# Fitting a nanobody to a MliC family protein

Our binder covers a patch of strands, loops and a short helix on a MliC family protein from Morganellaceae. The surface mixes aromatic and aliphatic side chains with several acidic ones. The binder is a nanobody of 116 residues, numbered sequentially, as the target is, rather than by an antibody scheme.

Here is the target, possibly one domain of the protein: MKVAFPDAKTAVMVYSDEIIVLKEAVAASGARYVGENFQLWSNGKNELNLASISEDDAVKGKVAEDKGRTCKLVK

And here is the starting nanobody: QVQLVESGGGLVQPRGSLRLSCAASGFTVKNYRMSWYRQAPGKEREMVSTIRVSGGKTNYSDSVKGRFTISRDNAKNTVYLHMNSLKPEDTAVYYCNAGIFSEDPWGQGTQVTVSS

Here is the predicted structure of the unmutated complex.
């Protein structure tokens, strides 16, 4: 999985040979991005949490129920 | 307790058809990206097909595109892989996977054998 941040409001992820665009979402801390039923959450370190979020939760601005998996950024 | 159980594999003739089933429990299939993978002897596991949550959008590897169809039955909490025009190179163990990243759930697999 590869992720890039073209600007502060956008994350672009490649997952399973698909390009996924995620947009900034409300967060109490860190940076949260949501799109295509994915949630990416950064805490300002070289780590990202990747989780699945239902369509309904994404629309309502809720955080994903899936606790996700933490990945480290390379470089 | 998230669980996936594949079934429907077997021995089939070339150009034949099979339908694989992936029965899910502990979660609702309509809320997650669902995928089929396969692994042939001596090869790495490869993606076969994916069905997204939004709009039921599907994706297929080039090797199966036009021959295989992924579908979802929300009432039965089950995902299917409809395989048509089967070839000997489709022989593999087929695995179902759900996009629940905290669990990373996989089934035990179901064997598909296409006789040459």
């Amino acid at each position: 999985m590869k992720v890039a941040f073209p600007d502060a409001k956008t994350a672009v992820m490649v997952y399973s040979d698909e390009i996924i665009v995620l947009k900034e979402a409300v967060a109490a801390s860190g940076a949260r991005y949501v799109g295509e039923n994915f949630q990416l959450w950064s805490n300002g370190k070289n780590e990202l949490n990747l989780a699945s979020i239902s369509e309904d939760d994404a629309v309502k601005g809720k955080v994903a129920e899936d606790k996700g998996r933490t990945c480290k950024l390379v470089k | 307790q998230v669980q996936l159980v594949e079934s429907g594999g077997g021995l089939v003739q070339p150009r034949g058809s099979l339908r694989l089933s992936c029965a899910a429990s502990g979660f609702t299939v309509k809320n997650y990206r669902m995928s089929w993978y396969r692994q042939a002897p001596g090869k790495e596991r490869e993606m076969v097909s994916t069905i997204r949550v939004s709009g039921g959008k599907t994706n297929y590897s080039d090797s199966v595109k036009g021959r295989f169809t992924i579908s979802r039955d929300n009432a039965k909490n089950t995902v299917y892989l409809h395989m048509n025009s089967l070839k000997p190179e489709d022989t593999a163990v087929y695995y179902c996977n759900a996009g629940i990243f905290s669990e990373d759930p996989w089934g035990q697999g179901t064997q598909v054998t296409v006789s040459s």

Every structure we discuss is computed, as is every verdict on whether binding rises, falls or holds; nothing is measured.

At the outset, the binder's CDR3 loop lays Phe101 against target Tyr15, Phe38, Leu50, Ala51, Ser52 and Gly68. Binder Arg33 in CDR1 and Arg52 in CDR2 both form salt bridges with target Glu18. Each step mutates the working design, our best so far.

## V53P and E103D

Predicted binding is essentially unchanged. In CDR2, proline rests against target Asn37 as valine did. In CDR3, neither glutamate nor the shorter aspartate holds a steady contact. We keep the starting design.

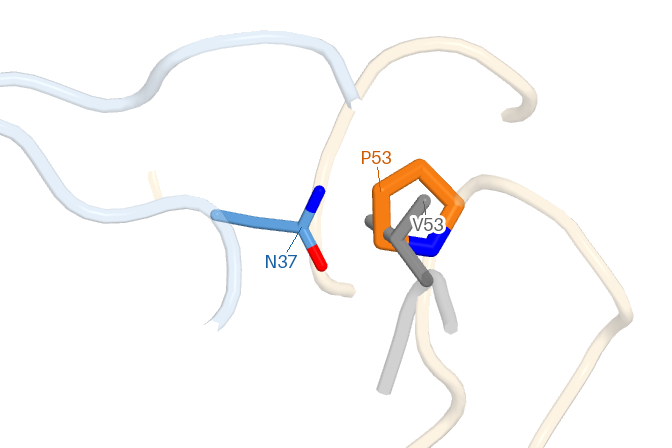
V53P beside target Asn37, with the old side chain gray, the new one orange and target residues blue. Dashes in these pictures mark polar contacts in a single prediction; the text follows the consensus of the predictions, so the two can differ.

## F101Y and D104G

This pair is predicted to weaken binding, and the model cannot place the binder reliably. Tyrosine adds a polar hydroxyl to a ring lying in largely hydrophobic surroundings, while glycine removes CDR3's salt bridge to target Arg69. Either could be responsible, and neither is kept.

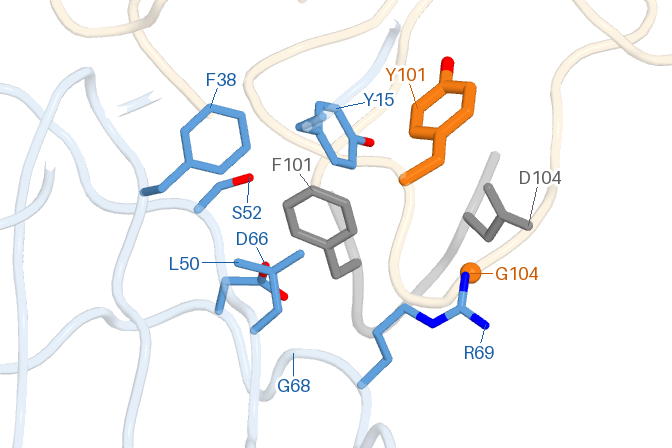
F101Y and D104G, with target Tyr15, Phe38, Leu50 and Arg69.

## N31L and R33H

By the model, this variant is less likely to bind, and its pose is uncertain. Binder Asn31 has no steady contact to lose, but Arg33 pairs with target Glu18 and leans on Phe38. Histidine, shorter and mostly neutral, may be a poor substitute, though both CDR1 mutations arrive together. We drop them.

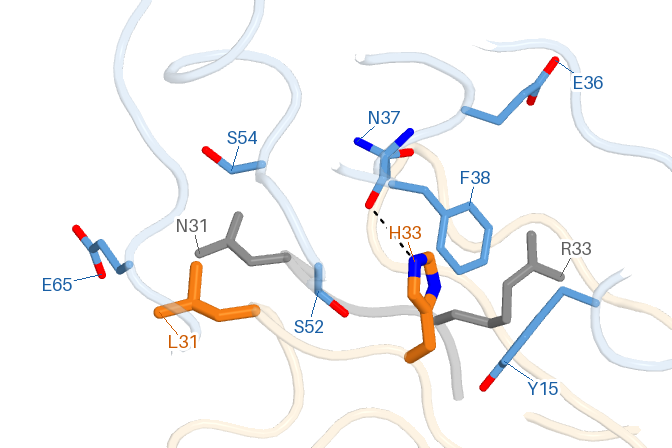
R33H and N31L, near target Glu36, Asn37, Phe38 and Ser54.

## K57R

Predicted binding stays about level. Neither positive side chain at this CDR2 position engages the target steadily. Binder Ser54 loses its hydrogen bond to target Glu55 at no apparent cost, and the working design stands.

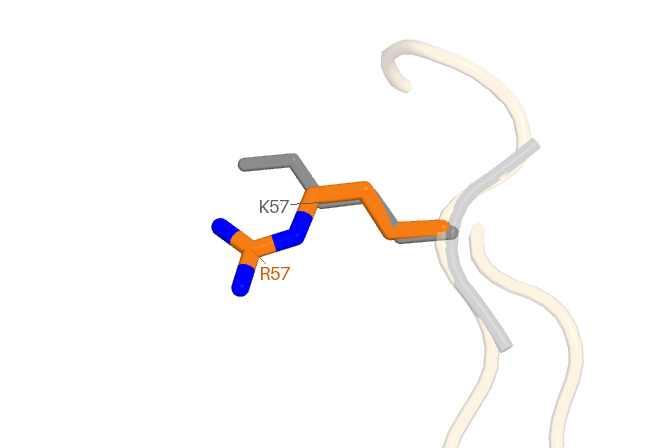
K57R, with no target residue near enough to draw.

## G99L, F101I and S102T

Together, these CDR3 mutations leave predicted binding much as it was. Leucine reaches target Asn37 and Phe38, where glycine offered only a backbone hydrogen bond to Ser52. Isoleucine keeps Leu50 and Ala51 but gives up Tyr15 and Phe38, and threonine preserves serine's bonds to Asp66. Leucine may partly cover for the missing ring. Nothing carries forward.

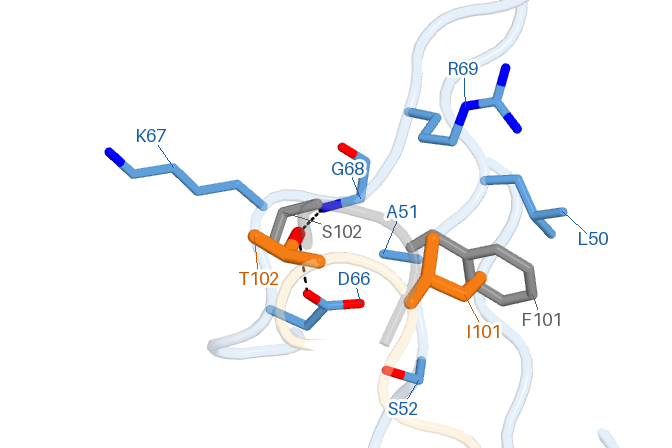
F101I and S102T, with target Leu50, Ala51, Asp66 and Gly68.

## R52N, S54T and N59S

The model sees little difference in binding. In CDR2, asparagine surrenders arginine's salt bridges to target Glu18 and Glu36, and threonine touches Glu55 without serine's hydrogen bond. However, binder Ser59 now hydrogen-bonds to Glu18, and binder Lys57 pairs with Glu36, which may compensate. We stay with the original.

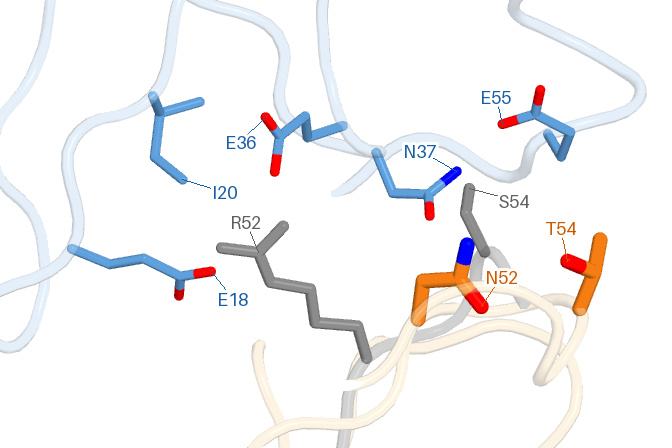
R52N and S54T, facing target Glu18, Glu36 and Glu55.

## G99S and S102Q

Predicted binding holds roughly steady. Binder Ser99 adds a hydrogen bond to target Tyr15. Gln102 keeps the backbone bond to target Asp66 but trades serine's side-chain bond there for one to the Lys67 backbone. These polar contacts bring no net gain, and the pair is set aside.

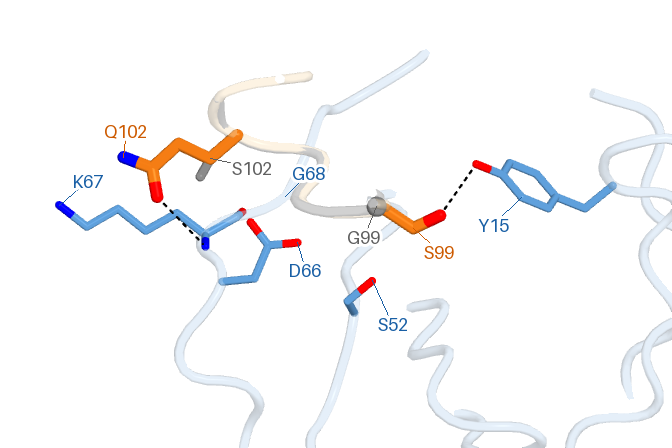
S102Q and G99S, with target Tyr15, Asp66 and Lys67.

## R33V

This variant is predicted to bind more weakly, with no dependable pose. Valine has neither the charge to pair with target Glu18 nor arginine's reach along Phe38. With only one mutation, we can assign the loss to position 33, so arginine stays.

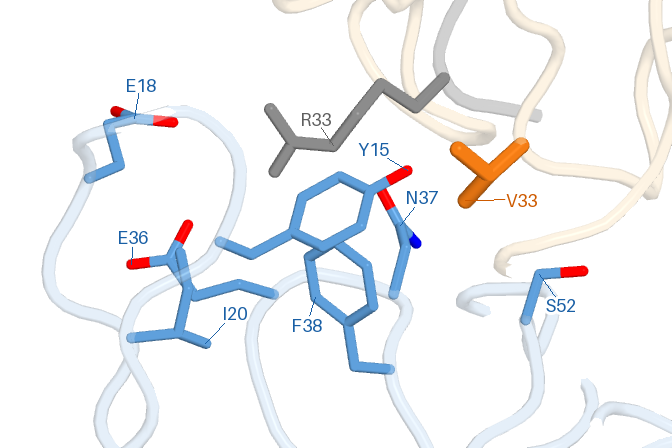
R33V, opposite target Glu18, Glu36 and Phe38.

## G99V

Valine is predicted to strengthen binding greatly. It retains glycine's backbone bond to target Ser52 and adds packing against Tyr15. Binder Arg33 also picks up target Glu36, and Asn31 meets target Ser54, although Asp104 loses its salt bridge to Arg69.

A compact, branched hydrophobe plausibly fills space beside Tyr15 and steadies CDR3. Serine and leucine, each tried alongside other mutations, gave no such gain. G99V enters the working design.

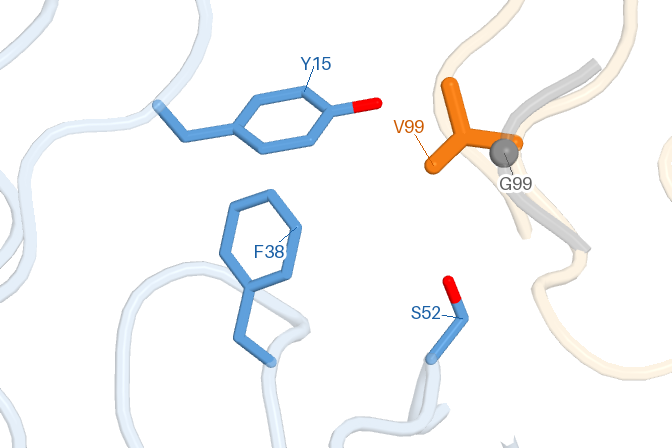
G99V, beside target Tyr15, Phe38 and Ser52.

## V99A and F101Y

Predicted binding is sharply reduced. Alanine loses valine's hold on target Tyr15 and Ser52, shifting to Asn37 and Phe38. Tyrosine still meets Tyr15, Phe38 and Leu50, but its backbone bonds to Arg69 instead of Asp66. CDR3 appears to sit differently, and we cannot apportion the blame. Both mutations are discarded.

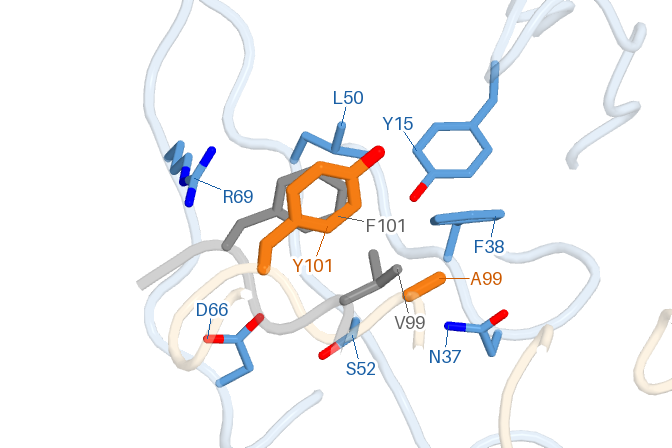
F101Y and V99A, among target Tyr15, Phe38, Leu50 and Arg69.

## F101S

The model makes this variant far less likely to bind and finds no convincing pose. Small, polar serine cannot cover the surface that phenylalanine fills around target Tyr15, Phe38 and Leu50. We infer that position 101 needs hydrophobic bulk, and we retain the ring.

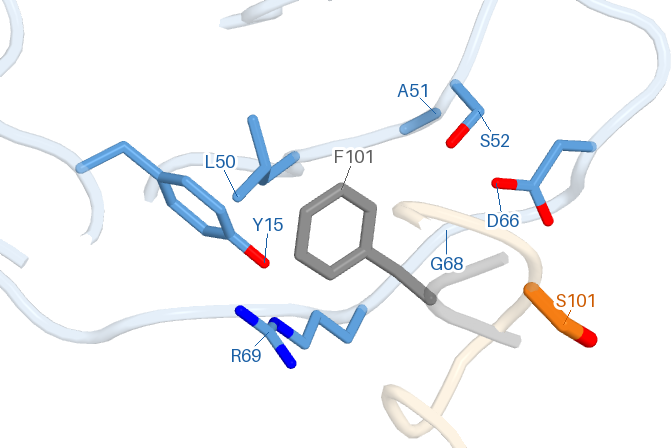
F101S, with target Tyr15, Leu50, Ala51 and Gly68.

## N31K and S102Q

This combination is predicted to bind more weakly. Lysine keeps asparagine's contact with target Ser54 and adds a salt bridge to Glu65. Glutamine again exchanges a side-chain bond to Asp66 for the Lys67 backbone, while binder Phe101 slips off target Ser52. The contacts do not clearly explain the decline. The working design remains as it is.

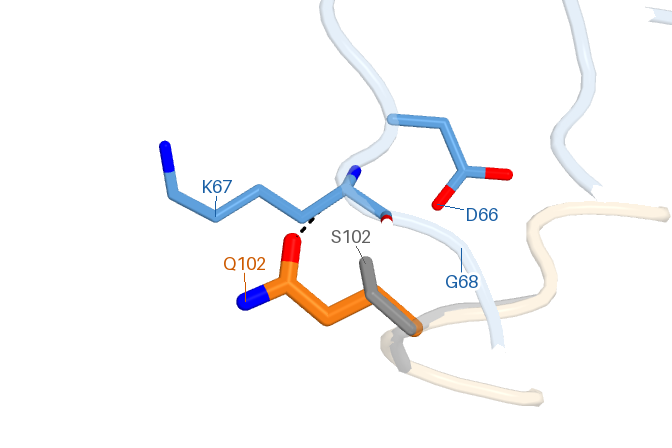
S102Q, alongside target Asp66, Lys67 and Gly68.

## S54R, I100H and S102K

Predicted binding falls steeply. Binder Arg54 forms a salt bridge with target Glu55, which serine only grazed. But histidine loses isoleucine's packing on Asp66, and lysine abandons serine's bonds to Asp66 for a backbone bond to Arg69. Dislodging CDR3 from that target loop may outweigh the new charge pair. We keep none of the three.

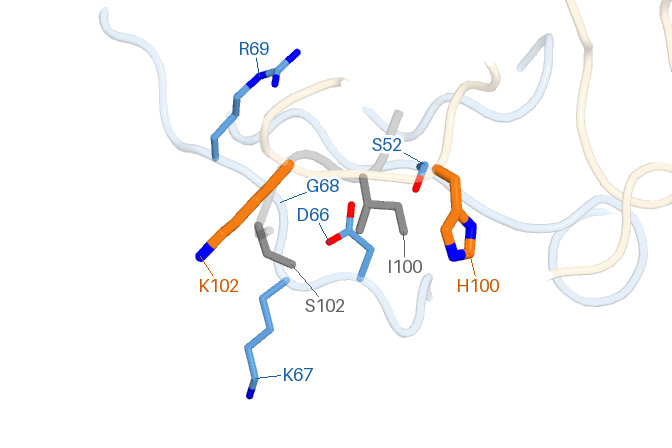
S102K and I100H, with target Ser52, Asp66 and Arg69.

## R52N, S54R and F101L

These mutations are predicted to weaken binding substantially. Asparagine gives up the salt bridge to target Glu18, and this time binder Arg54 finds no steady partner. Leucine retains much of phenylalanine's packing but misses target Phe38 and Ser52. Since R52N and F101I were each tolerated in other combinations, no single cause stands out. The variant is dropped.

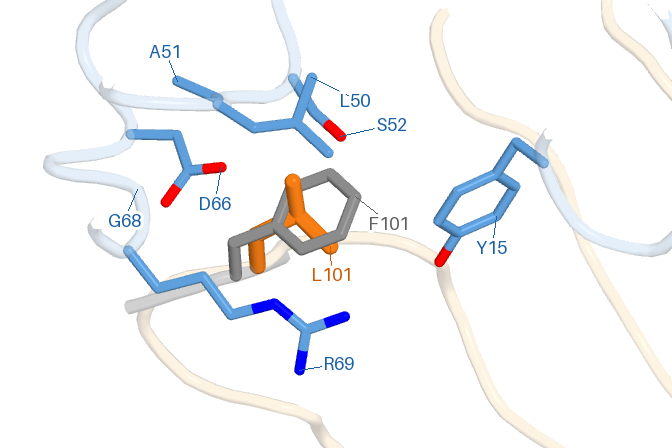
F101L, against target Tyr15, Leu50, Ala51 and Arg69.

## N31K and V53S

Predicted binding is improved. Lysine trades asparagine's contact with target Ser54 for the Glu65 salt bridge. Where valine merely touched target Asn37, serine hydrogen-bonds to it and to the Glu55 backbone, suggesting that a small polar group suits this edge. Framework Tyr37 of the binder also gains a bond to target Ser16.

N31K was part of a weaker design earlier, so we credit the pair, and both join the working design.

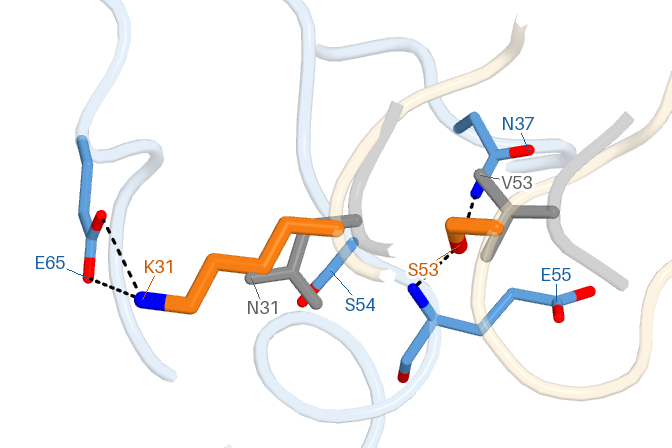
V53S and N31K, with target Asn37, Glu55 and Glu65.

## K57R, S102Q and E103Y

This variant is predicted to bind more tightly. Gln102 replaces serine's side-chain bond to target Asp66 by lying along Lys67 and bonding to its backbone. Binder positions 57 and 103 make no steady contact before or after.

The contacts leave the gain largely unexplained: K57R alone was neutral, and earlier variants with S102Q brought no improvement. All three are carried forward together.

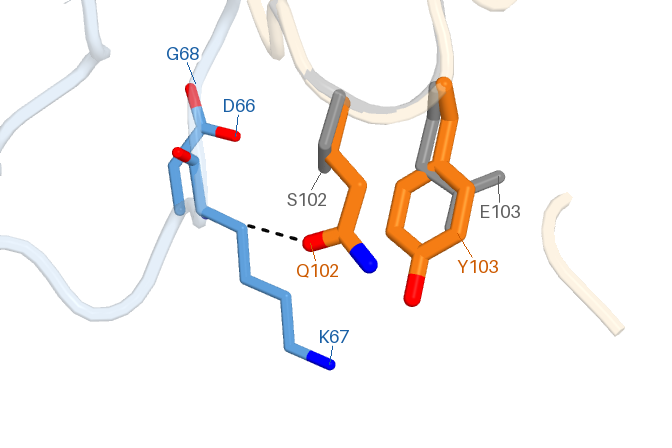
S102Q and E103Y, near target Asp66, Lys67 and Gly68.

## Y32Q

Glutamine reduces predicted binding. In CDR1, it replaces tyrosine's packing on target Ser52 with a hydrogen bond to the same residue. The broad ring probably provides a fit that a flexible amide cannot, despite some added packing elsewhere. Tyrosine stays.

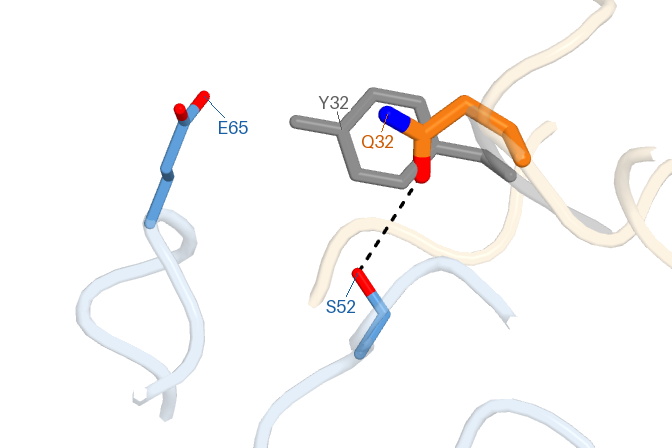
Y32Q, with target Ser52 and Glu65.

## R33L

By the model, leucine makes the design less likely to bind. It still packs against target Asn37 and Phe38, but loses arginine's salt bridge to Glu18 and hydrogen bond to the Glu36 backbone. Binder Val99 also leaves target Tyr15. Hydrophobic contact alone seems insufficient here, consistent with the valine and histidine variants. We keep arginine.

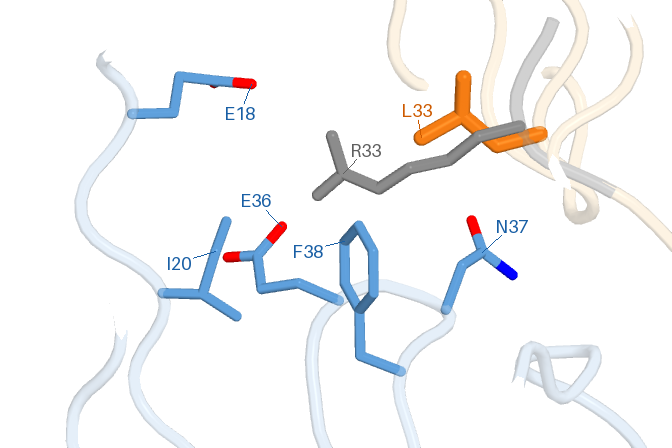
R33L, opposite target Glu18, Glu36, Asn37 and Phe38.

## The resulting design

The best design overall carries N31K, V53S, K57R, G99V, S102Q and E103Y. It is predicted to bind far more tightly than the start, with a confidently modelled interface.

Its sequence is: QVQLVESGGGLVQPRGSLRLSCAASGFTVKKYRMSWYRQAPGKEREMVSTIRSSGGRTNYSDSVKGRFTISRDNAKNTVYLHMNSLKPEDTAVYYCNAVIFQYDPWGQGTQVTVSS

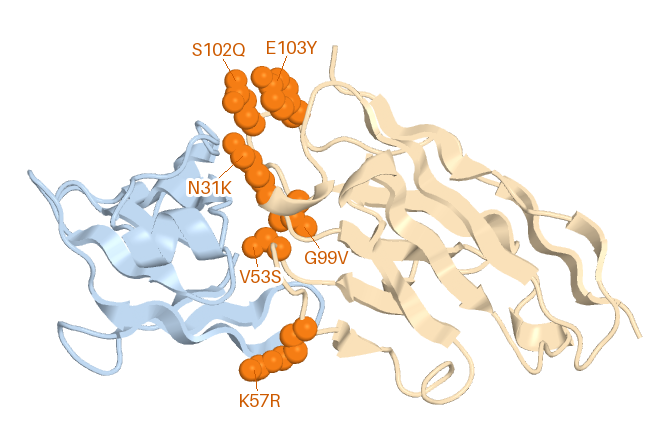
The final complex, target pale blue and binder pale orange, with side chains that differ from the start as orange spheres.

## What this target wants

The predictions favor a hydrophobic center in CDR3: phenylalanine at binder position 101, against target Tyr15, Phe38 and Leu50, with a compact valine at 99. Next to them, Ile100 and the backbones of 101 and 102 hold target Asp66.

Around that center, they favor arginine at binder position 33, combining charge for target Glu18 with reach along Phe38, and tyrosine at 32 against target Ser52. Binder Arg52 also serves the acidic patch, though it can be replaced in some company. Lys31 with Ser53 suits the polar rim, while Arg57, Gln102 and Tyr103 are supported only as a group.

The predictions argue against a small polar residue at 101, a shorter, uncharged one at 33, and giving up the ring at 32. Combinations containing Tyr101 or Arg54 also fare poorly. Above all, they caution against trading a well-fitted side chain for an extra hydrogen bond or salt bridge, which does not by itself improve predicted binding.